# Designing a minibinder against PemK

An isoleucine on a strand of the growth inhibitor PemK, from Burkholderiaceae, offered a hydrophobic foothold to both helices of a 64-residue minibinder. Around it lay more aliphatic side chains and several arginines. A model supplied every structure and scored every interface discussed here, so the effects on binding were computed rather than measured.

Target sequence: MDDGIPEAGEVWWVQLAPTMGAEQSGKRPFLVISPKAVNGVIHRVIGVTISRTNHEWQTEIPLSTLPEPCVAQADQIRSVDIEARNAEFRGHKVTEAELESVREAVRPLIGL

Starting binder: MREEARENIKEIFEDLNEGKDKLRKKLDGSSSSDSDDNSDGSSSSTILEEIEAAEEFQEELKKM

The predicted pose of the binder on its target:
């Protein structure tokens, strides 16, 4: 029951054009960390990319609710225009603890 | 620390500030005639809640 505005904790599939523009593979999963109220206002979402490669870095947060083993990459935080990136929600959300862990991992990067 | 991450973070804060500025302009222009939103129930209190959400999110990111 979505009104099309992403909520914090949701995983949306987006095309990240600079990295994916020349490839045929399509969309990458992107974890939204900004609240719905913010997302609806700025017409962008703030979040981090998700990767299947886990280097066990402190900036990588293992996620448990997705179909394949993966990590959120806190050092890959960015603001994304979900309409321009053809964003698609497939019903996946991370746990509340995982969302908080990602937000915690992002904070030191902002302060530096 | 990656320079790309710093650029992305700067852009994020600019987007958040821009969104807040747009909401403040809506509040300013709308509320000068006192709750003038005739487009089905939007009100000054909703706009204020959205501004507060943006500020709260910025503070959580900075942990200030």
């Amino acid at each position: 029951m979505d009104d099309g505005i992403p909520e914090a904790g949701e995983v949306w599939w987006v095309q990240l054009a600079p990295t994916m523009g020349a490839e045929q593979s399509g969309k990458r999963p992107f974890l939204v960390i900004s609240p719905k109220a913010v997302n609806g206002v700025i017409h962008r979402v703030i979040g981090v990319t998700i990767s299947r490669t886990n280097h066990e870095w402190q900036t990588e947060i293992p996620l448990s609710t997705l179909p394949e083993p993966c990590v959120a990459q806190a050092d890959q935080i960015r603001s994304v225009d979900i309409e321009a990136r053809n964003a698609e929600f497939r019903g996946h959300k991370v746990t509340e603890a995982e969302l908080e862990s990602v937000r915690e991992a992002v904070r030191p990067l902002i302060g530096l | 620390m990656r320079e790309e991450a710093r650029e992305n973070i700067k852009e994020i804060f600019e987007d958040l500030n821009e969104g807040k500025d747009k909401l403040r302009k809506k509040l300013d222009g709308s509320s000068s005639s006192d709750s003038d939103d005739n487009s089905d129930g939007s009100s000054s209190s909703t706009i204020l809640e959205e501004i507060e959400a943006a500020e709260e999110f910025q503070e959580e990111l900075k942990k200030m």

That isoleucine, the target's Ile46, met Ile12 and Leu16 from the binder's first helix and Phe57 from its second. Nearby, the binder's Ile9, Phe13 and Leu61 gathered around target Ile110, while its Glu11 and Asp15 formed salt bridges with target Arg44. Each candidate was made from, and compared with, the best design so far, called the parent.

## Gly19Ala

With Gly19Ala, predicted binding was improved. Glycine in the binder's first helix had only grazed the target's Val41 and Ile42, whereas alanine rested against its Val38. The binder's Asp15, Leu16 and Glu18 also gained contacts in this patch, though Met1 and Ile9 lost some elsewhere. The methyl group probably filled a small hydrophobic space and steadied the helix. This candidate became the parent.

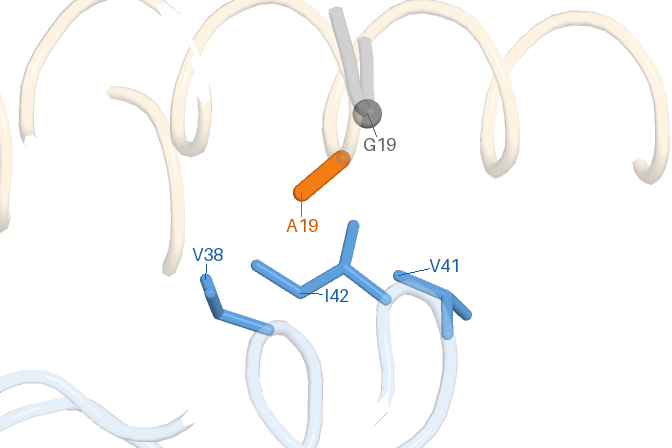
Gly19Ala beside Val38, Val41 and Ile42, with the old side chain in gray, the new one in orange and target residues in blue. Each close-up shows one of several predicted models, with close polar atoms joined by dashes; the description keeps to bonds found in a majority of the models.

## Glu11Leu + Asp15Glu

Glu11Leu + Asp15Glu left predicted binding essentially unchanged. Leu11 gave up the salt bridge to target Arg44 and found no lasting partner. Glu15 kept its own bridge to Arg44 and its hydrogen bond to target Ser79, but no longer reached Ile42. Two acids facing one arginine were apparently more than was needed. The parent was kept.

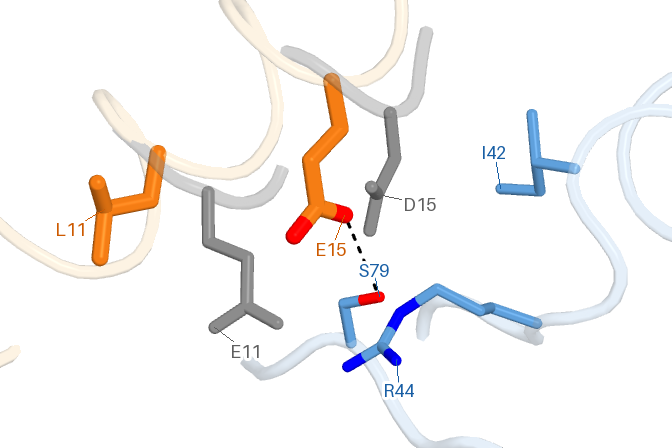
Asp15Glu and Glu11Leu near the target's Ile42, Arg44 and Ser79.

## Ala5Leu + Glu60Asp

The candidate carrying Ala5Leu + Glu60Asp was superior by the score. In the second helix, Glu60 had merely brushed target Arg107. The shorter aspartate made a salt bridge and a backbone hydrogen bond with it, despite lying near the like charge of target Glu100. Leu5 reached lightly toward the target's Asp75, Ile77 and Leu109, where alanine had no regular contact. Either mutation could have helped, and both were carried forward.

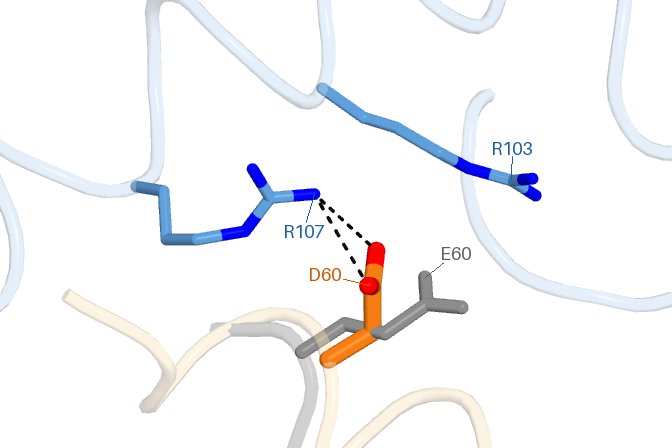
Glu60Asp beside the target's Arg103 and Arg107.

## Ala19Gly + Lys22Arg

Ala19Gly + Lys22Arg reduced predicted binding. Removing the methyl group undid the contacts of binder positions 19 and 16 with target Val38. Lys22 had lain against target Val41 and hydrogen-bonded to its backbone, and arginine did neither here. Given the earlier gain from alanine, glycine was the likelier cause. Neither mutation was kept.

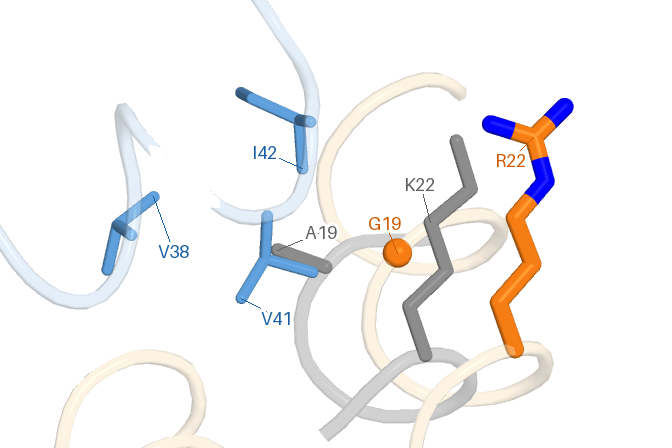
Ala19Gly and Lys22Arg near the target's Val38, Val41 and Ile42.

## Ile12Leu + Phe57Met

For Ile12Leu + Phe57Met, predicted affinity was far lower, and the binder could no longer be placed reliably. In the parent, Ile12 sat against the target's Ile46, Ile77 and Arg78, and Phe57 covered its Ile33, Ser34, Pro35 and Ile46. Both replacements were hydrophobic, which suggested that shape mattered at one or both positions. The parent stood.

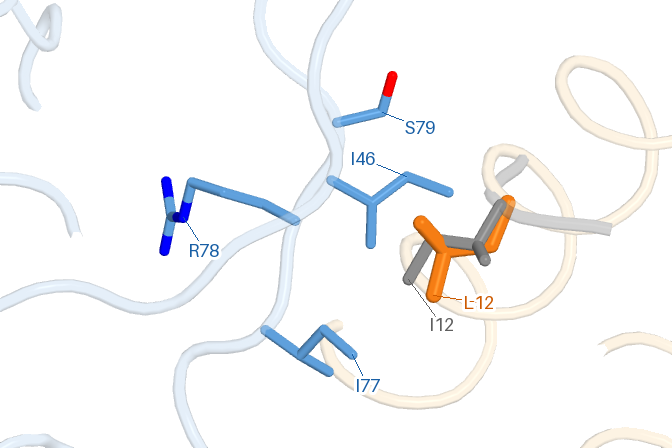
Ile12Leu among the target's Ile46, Ile77, Arg78 and Ser79.

## Glu18Lys

Glu18Lys made no appreciable difference to the score and was not adopted. Both side chains leaned on target Ile42, so this first-helix contact probably used their aliphatic stems, with little regard for charge.

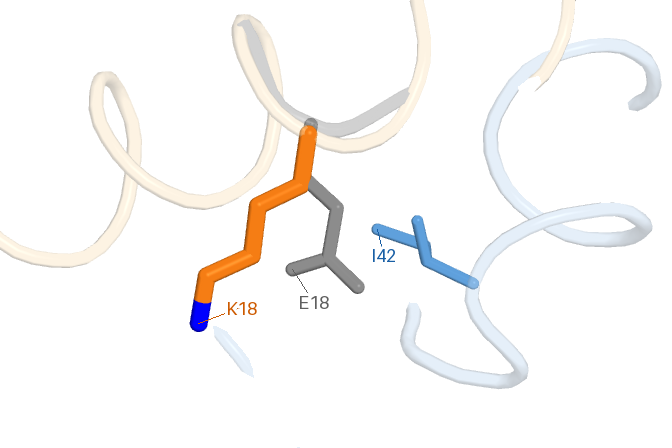
Glu18Lys next to the target's Ile42.

## Glu52Lys + Lys63Gly

Glu52Lys + Lys63Gly was expected to enhance affinity. Position 52, in the second helix, stayed clear of the target. Near the binder's C-terminus, Lys63 had pressed against target Arg107, which glycine only skimmed. Removing a positive charge beside that arginine may have helped, although the two mutations were never separated. Binder Lys22 lost its hydrogen bond to target Val41. This became the new parent.

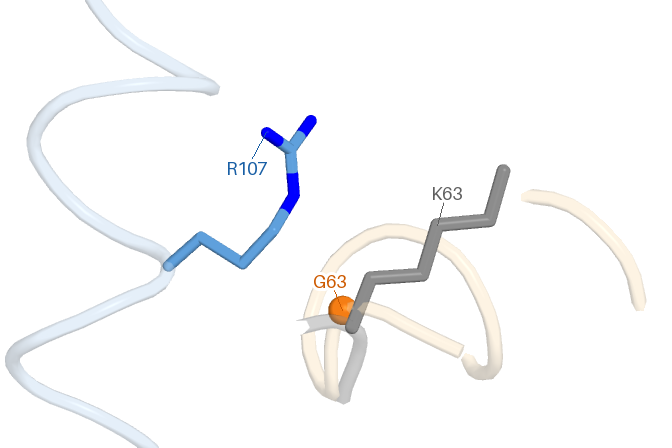
Lys63Gly beside the target's Arg107.

## Leu16Glu

After Leu16Glu, predicted binding was sharply reduced, and no dependable binding arrangement emerged. Leucine had bridged the target's Val38 and Ile46 from the first helix. A carboxylate there would presumably have had to shed its water in hydrophobic surroundings, at considerable cost. Leucine was retained.

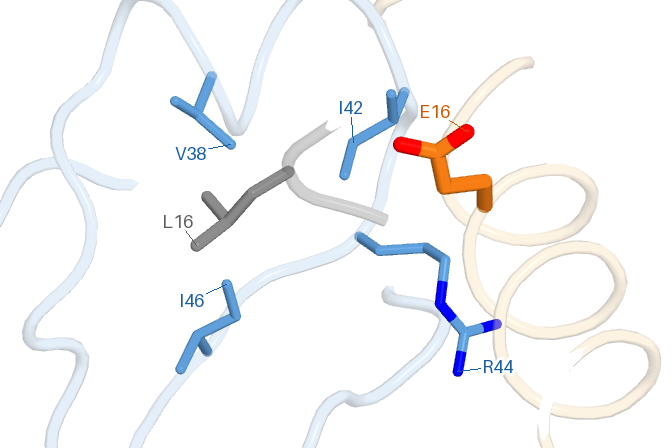
Leu16Glu, with the variant laid onto the earlier design's pose, near the target's Val38, Ile42, Arg44 and Ile46.

## Met1Ser + Asp15Ile + Lys22Arg + Glu59Ala

Met1Ser + Asp15Ile + Lys22Arg + Glu59Ala gave higher predicted affinity. Ile15 traded aspartate's salt bridge and hydrogen bond for nonpolar contact with the target's Ile42 and Arg44, and binder Glu11 lost its bridge as well. An arginine's long stem can serve as a hydrophobic surface, which may have suited isoleucine.

Arg22 this time hydrogen-bonded to the backbone of target Val41, and binder Asp60 gained a second salt bridge, to target Arg103. Ser1 gave up methionine's contact with target Leu112, and position 59 remained away from the interface. No single mutation could be credited, and all four entered the parent.

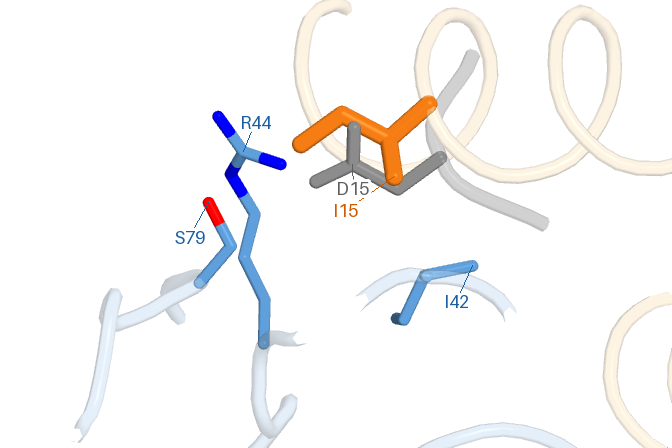
Asp15Ile against the target's Ile42, Arg44 and Ser79.

## Glu4Ser

With Glu4Ser, the score was about level. Neither side chain, near the start of the first helix, engaged the target consistently, and the parent was kept.

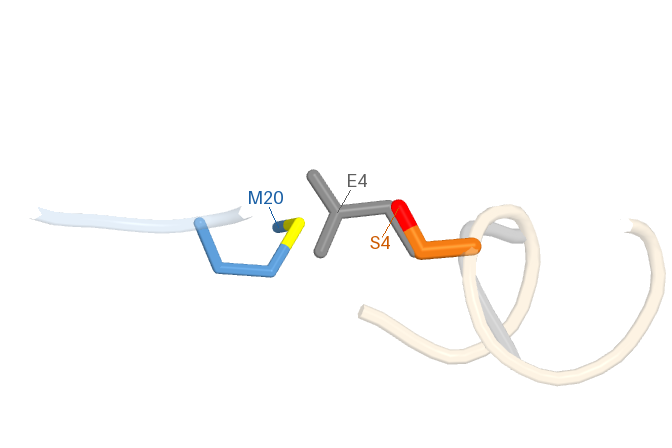
Glu4Ser with the target's Met20.

## Ile9Val + Ser32Lys

Ile9Val + Ser32Lys left predicted affinity much as it was. Valine preserved the contact with target Ile110 despite being one carbon smaller, and binder position 32 lay off the interface. Neither was carried forward.

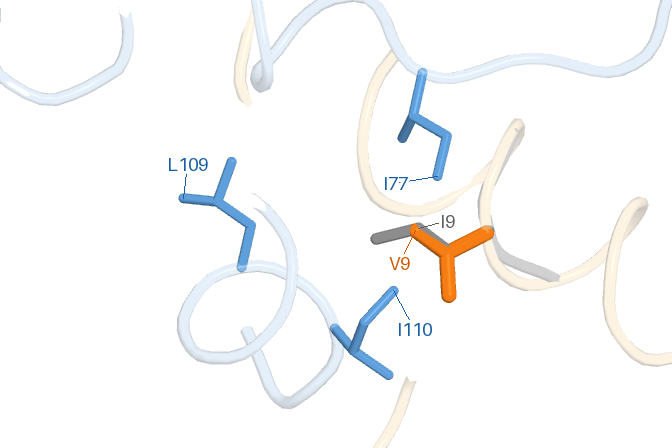
Ile9Val near the target's Ile77, Leu109 and Ile110.

## Arg2Glu + Glu11Phe + Phe57Leu + Asp60Glu

The Arg2Glu + Glu11Phe + Phe57Leu + Asp60Glu candidate was greatly inferior by the score, and its position on the target was uncertain. Arg2 and Glu11 had made only glancing contacts, with target Leu112 and Ser79 respectively. The likelier losses were the broad ring of Phe57 and the fit of Asp60 between the target's Arg103 and Arg107, though the effects could not be separated. The parent stayed.

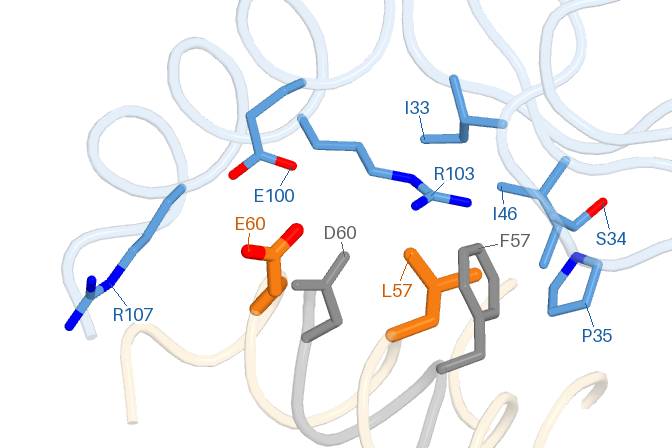
Phe57Leu and Asp60Glu with the target's Ile33, Ser34, Pro35, Ile46, Glu100, Arg103 and Arg107.

## Asp28Ala

Asp28Ala had no clear effect on predicted binding and was set aside. This part of the first helix made no lasting contact with PemK before or after.

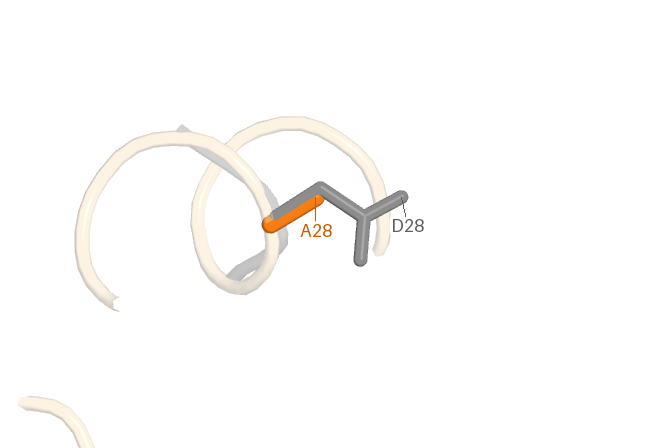
Asp28Ala, with no target residue close enough to be drawn.

## Asp34Gly + Ser39Glu

For Asp34Gly + Ser39Glu, predicted binding was effectively unchanged. Both positions lay in the loop joining the binder's helices, and neither engaged the target. The parent was retained.

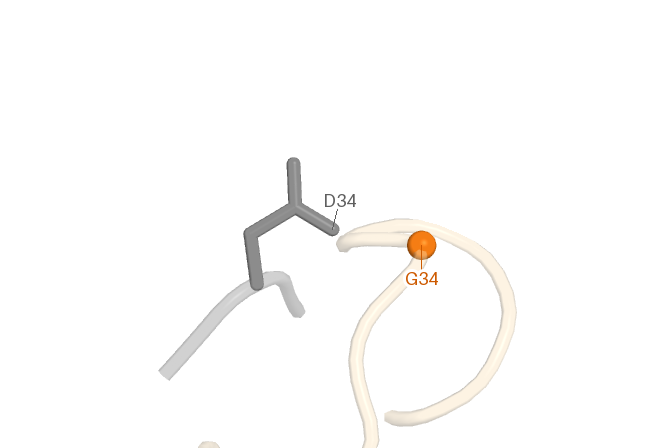
Asp34Gly, with the old binder laid onto the new pose and no target residue close enough to be drawn.

## Asn8Thr + Ile9Thr + Ile12Val + Phe13His

Asn8Thr + Ile9Thr + Ile12Val + Phe13His was expected to reduce affinity greatly. Thr8 touched target Ile77 but lost asparagine's hydrogen bond to its backbone and the contact with Arg78. Val12 held only Ile46 of its former partners, and His13 let go of target Ile110. Thr9 stayed against Ile110 and added a hydrogen bond to its backbone, apparently too little to compensate for a smaller, more polar helix face. The candidate was dropped.

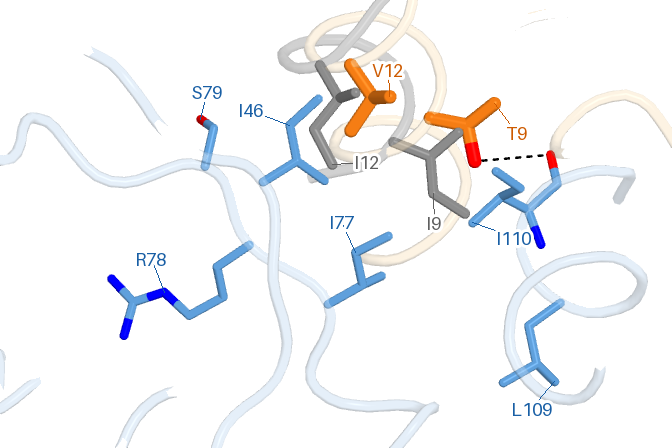
Ile12Val and Ile9Thr facing the target's Ile46, Ile77, Arg78, Ser79, Leu109 and Ile110.

## Ile12Gln + Ala54Leu

With Ile12Gln + Ala54Leu, predicted affinity was lower. Glutamine kept isoleucine's partners and added a hydrogen bond to target Ser79, while Leu54 in the second helix firmed up a faint contact with target Val38. However, binder Asn8 lost its hold on the target's Ile77 and Arg78. An amide may have been a poor match for the hydrophobic surface around position 12. The parent stood.

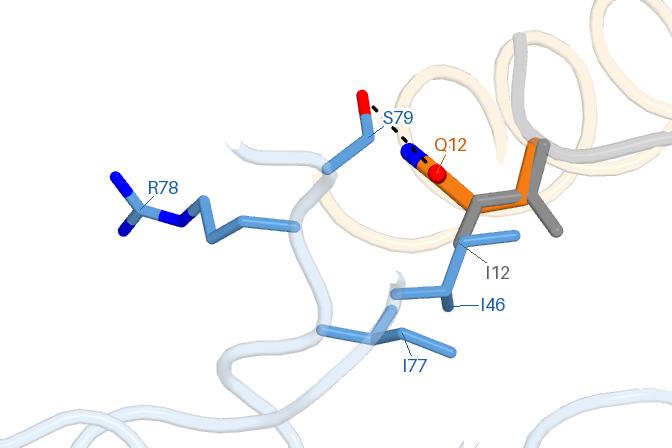
Ile12Gln beside the target's Ile46, Ile77, Arg78 and Ser79.

## Glu14Asp + Glu50Lys

Glu14Asp + Glu50Lys scored about the same as the parent and was not kept. Binder position 14 remained out of contact, and Lys50 lay against target Val41 as glutamate had. As at position 18, the stem seemed to matter more than the charge.

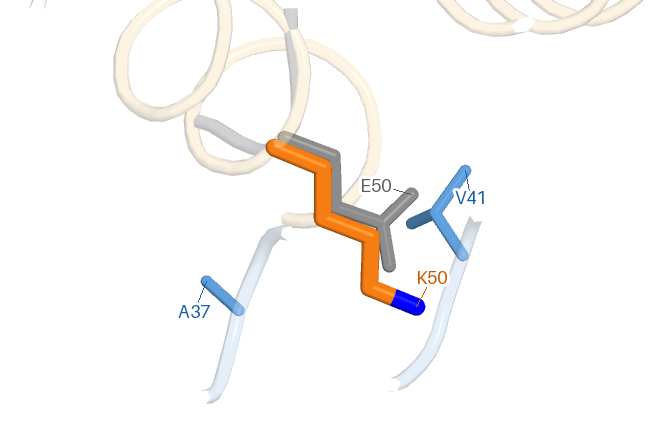
Glu50Lys near the target's Ala37 and Val41.

## Ile9Val + Ile12Val + Glu50Trp + Leu61Met

Ile9Val + Ile12Val + Glu50Trp + Leu61Met reduced predicted binding severely. Val9, Val12 and Met61 all kept their predecessors' partners. Trp50 met target Ala37 instead of Val41, and binder Asp60 lost its bridge to target Arg103. These shifts did not readily explain so large a drop. Ile9Val had been tolerated before, so suspicion fell on the other three mutations. The parent was kept.

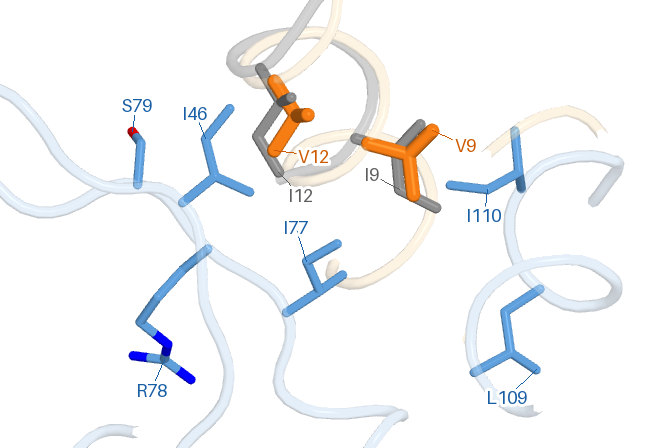
Ile12Val and Ile9Val with the target's Ile46, Ile77, Arg78, Ser79, Leu109 and Ile110.

## Ile9Val + Ala54Leu

Under Ile9Val + Ala54Leu, predicted binding held steady. Val9 again met target Ile110, and Leu54 and binder Phe57 settled against target Val38 without evident benefit. Since Leu54 was tolerated here, Ile12Gln probably caused the loss when those two were paired. The parent remained in place.

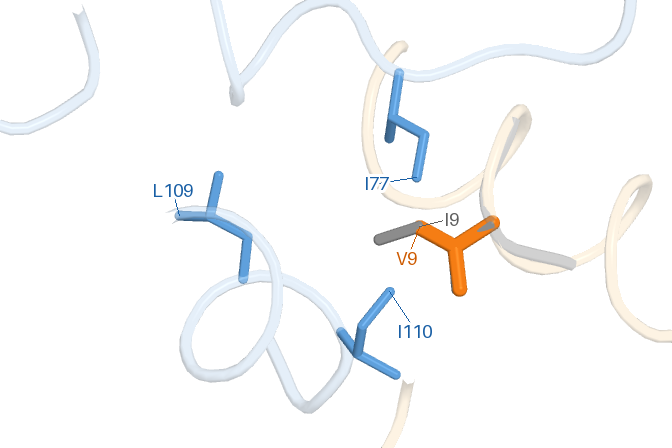
Ile9Val beside the target's Ile77, Leu109 and Ile110.

## The final design and what PemK favored

The best design carried Met1Ser + Ala5Leu + Asp15Ile + Gly19Ala + Lys22Arg + Glu52Lys + Glu59Ala + Glu60Asp + Lys63Gly. It was far superior to the start by the score, and its interface was modelled with confidence.

Final binder: SREELRENIKEIFEILNEAKDRLRKKLDGSSSSDSDDNSDGSSSSTILEEIKAAEEFQADLKGM

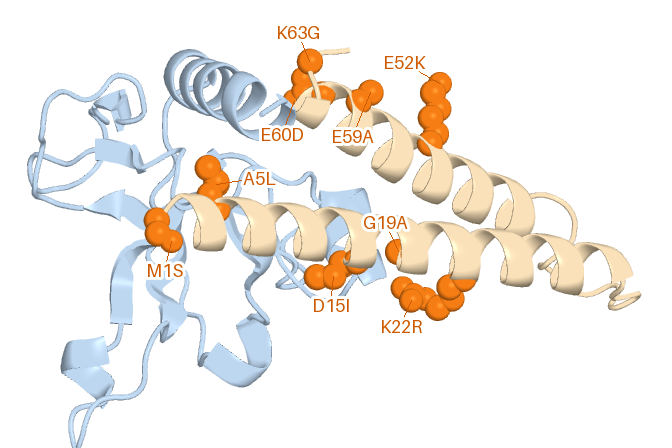
The whole final complex, with the target in pale blue, the binder in pale orange and side chains that differ from the start as orange spheres.

The predictions favored a closely fitted hydrophobic core over target Ile46, built from the binder's Ile12, Leu16 and Phe57. Every candidate altering one of these fared worse, though only Leu16 was changed alone. Around target Ile110, the favored design kept Phe13, Leu61 and an aliphatic residue at position 9, where valine also served. Alanine was preferred to glycine at binder position 19, beside target Val38.

At the rim, the favored binder used Asn8 and Arg22 to hydrogen-bond to the target backbone, Asp60 to pair with the target's Arg103 and Arg107, and Ile15 to lie along its Ile42 and Arg44. Salt bridges to Arg44 appeared dispensable, and binder positions 18 and 50 accepted either charge. The changes to avoid, by these predictions, were a charge at position 16 and, less certainly, polar, smaller or reshaped side chains at 12 and 57, even where they brought a new hydrogen bond.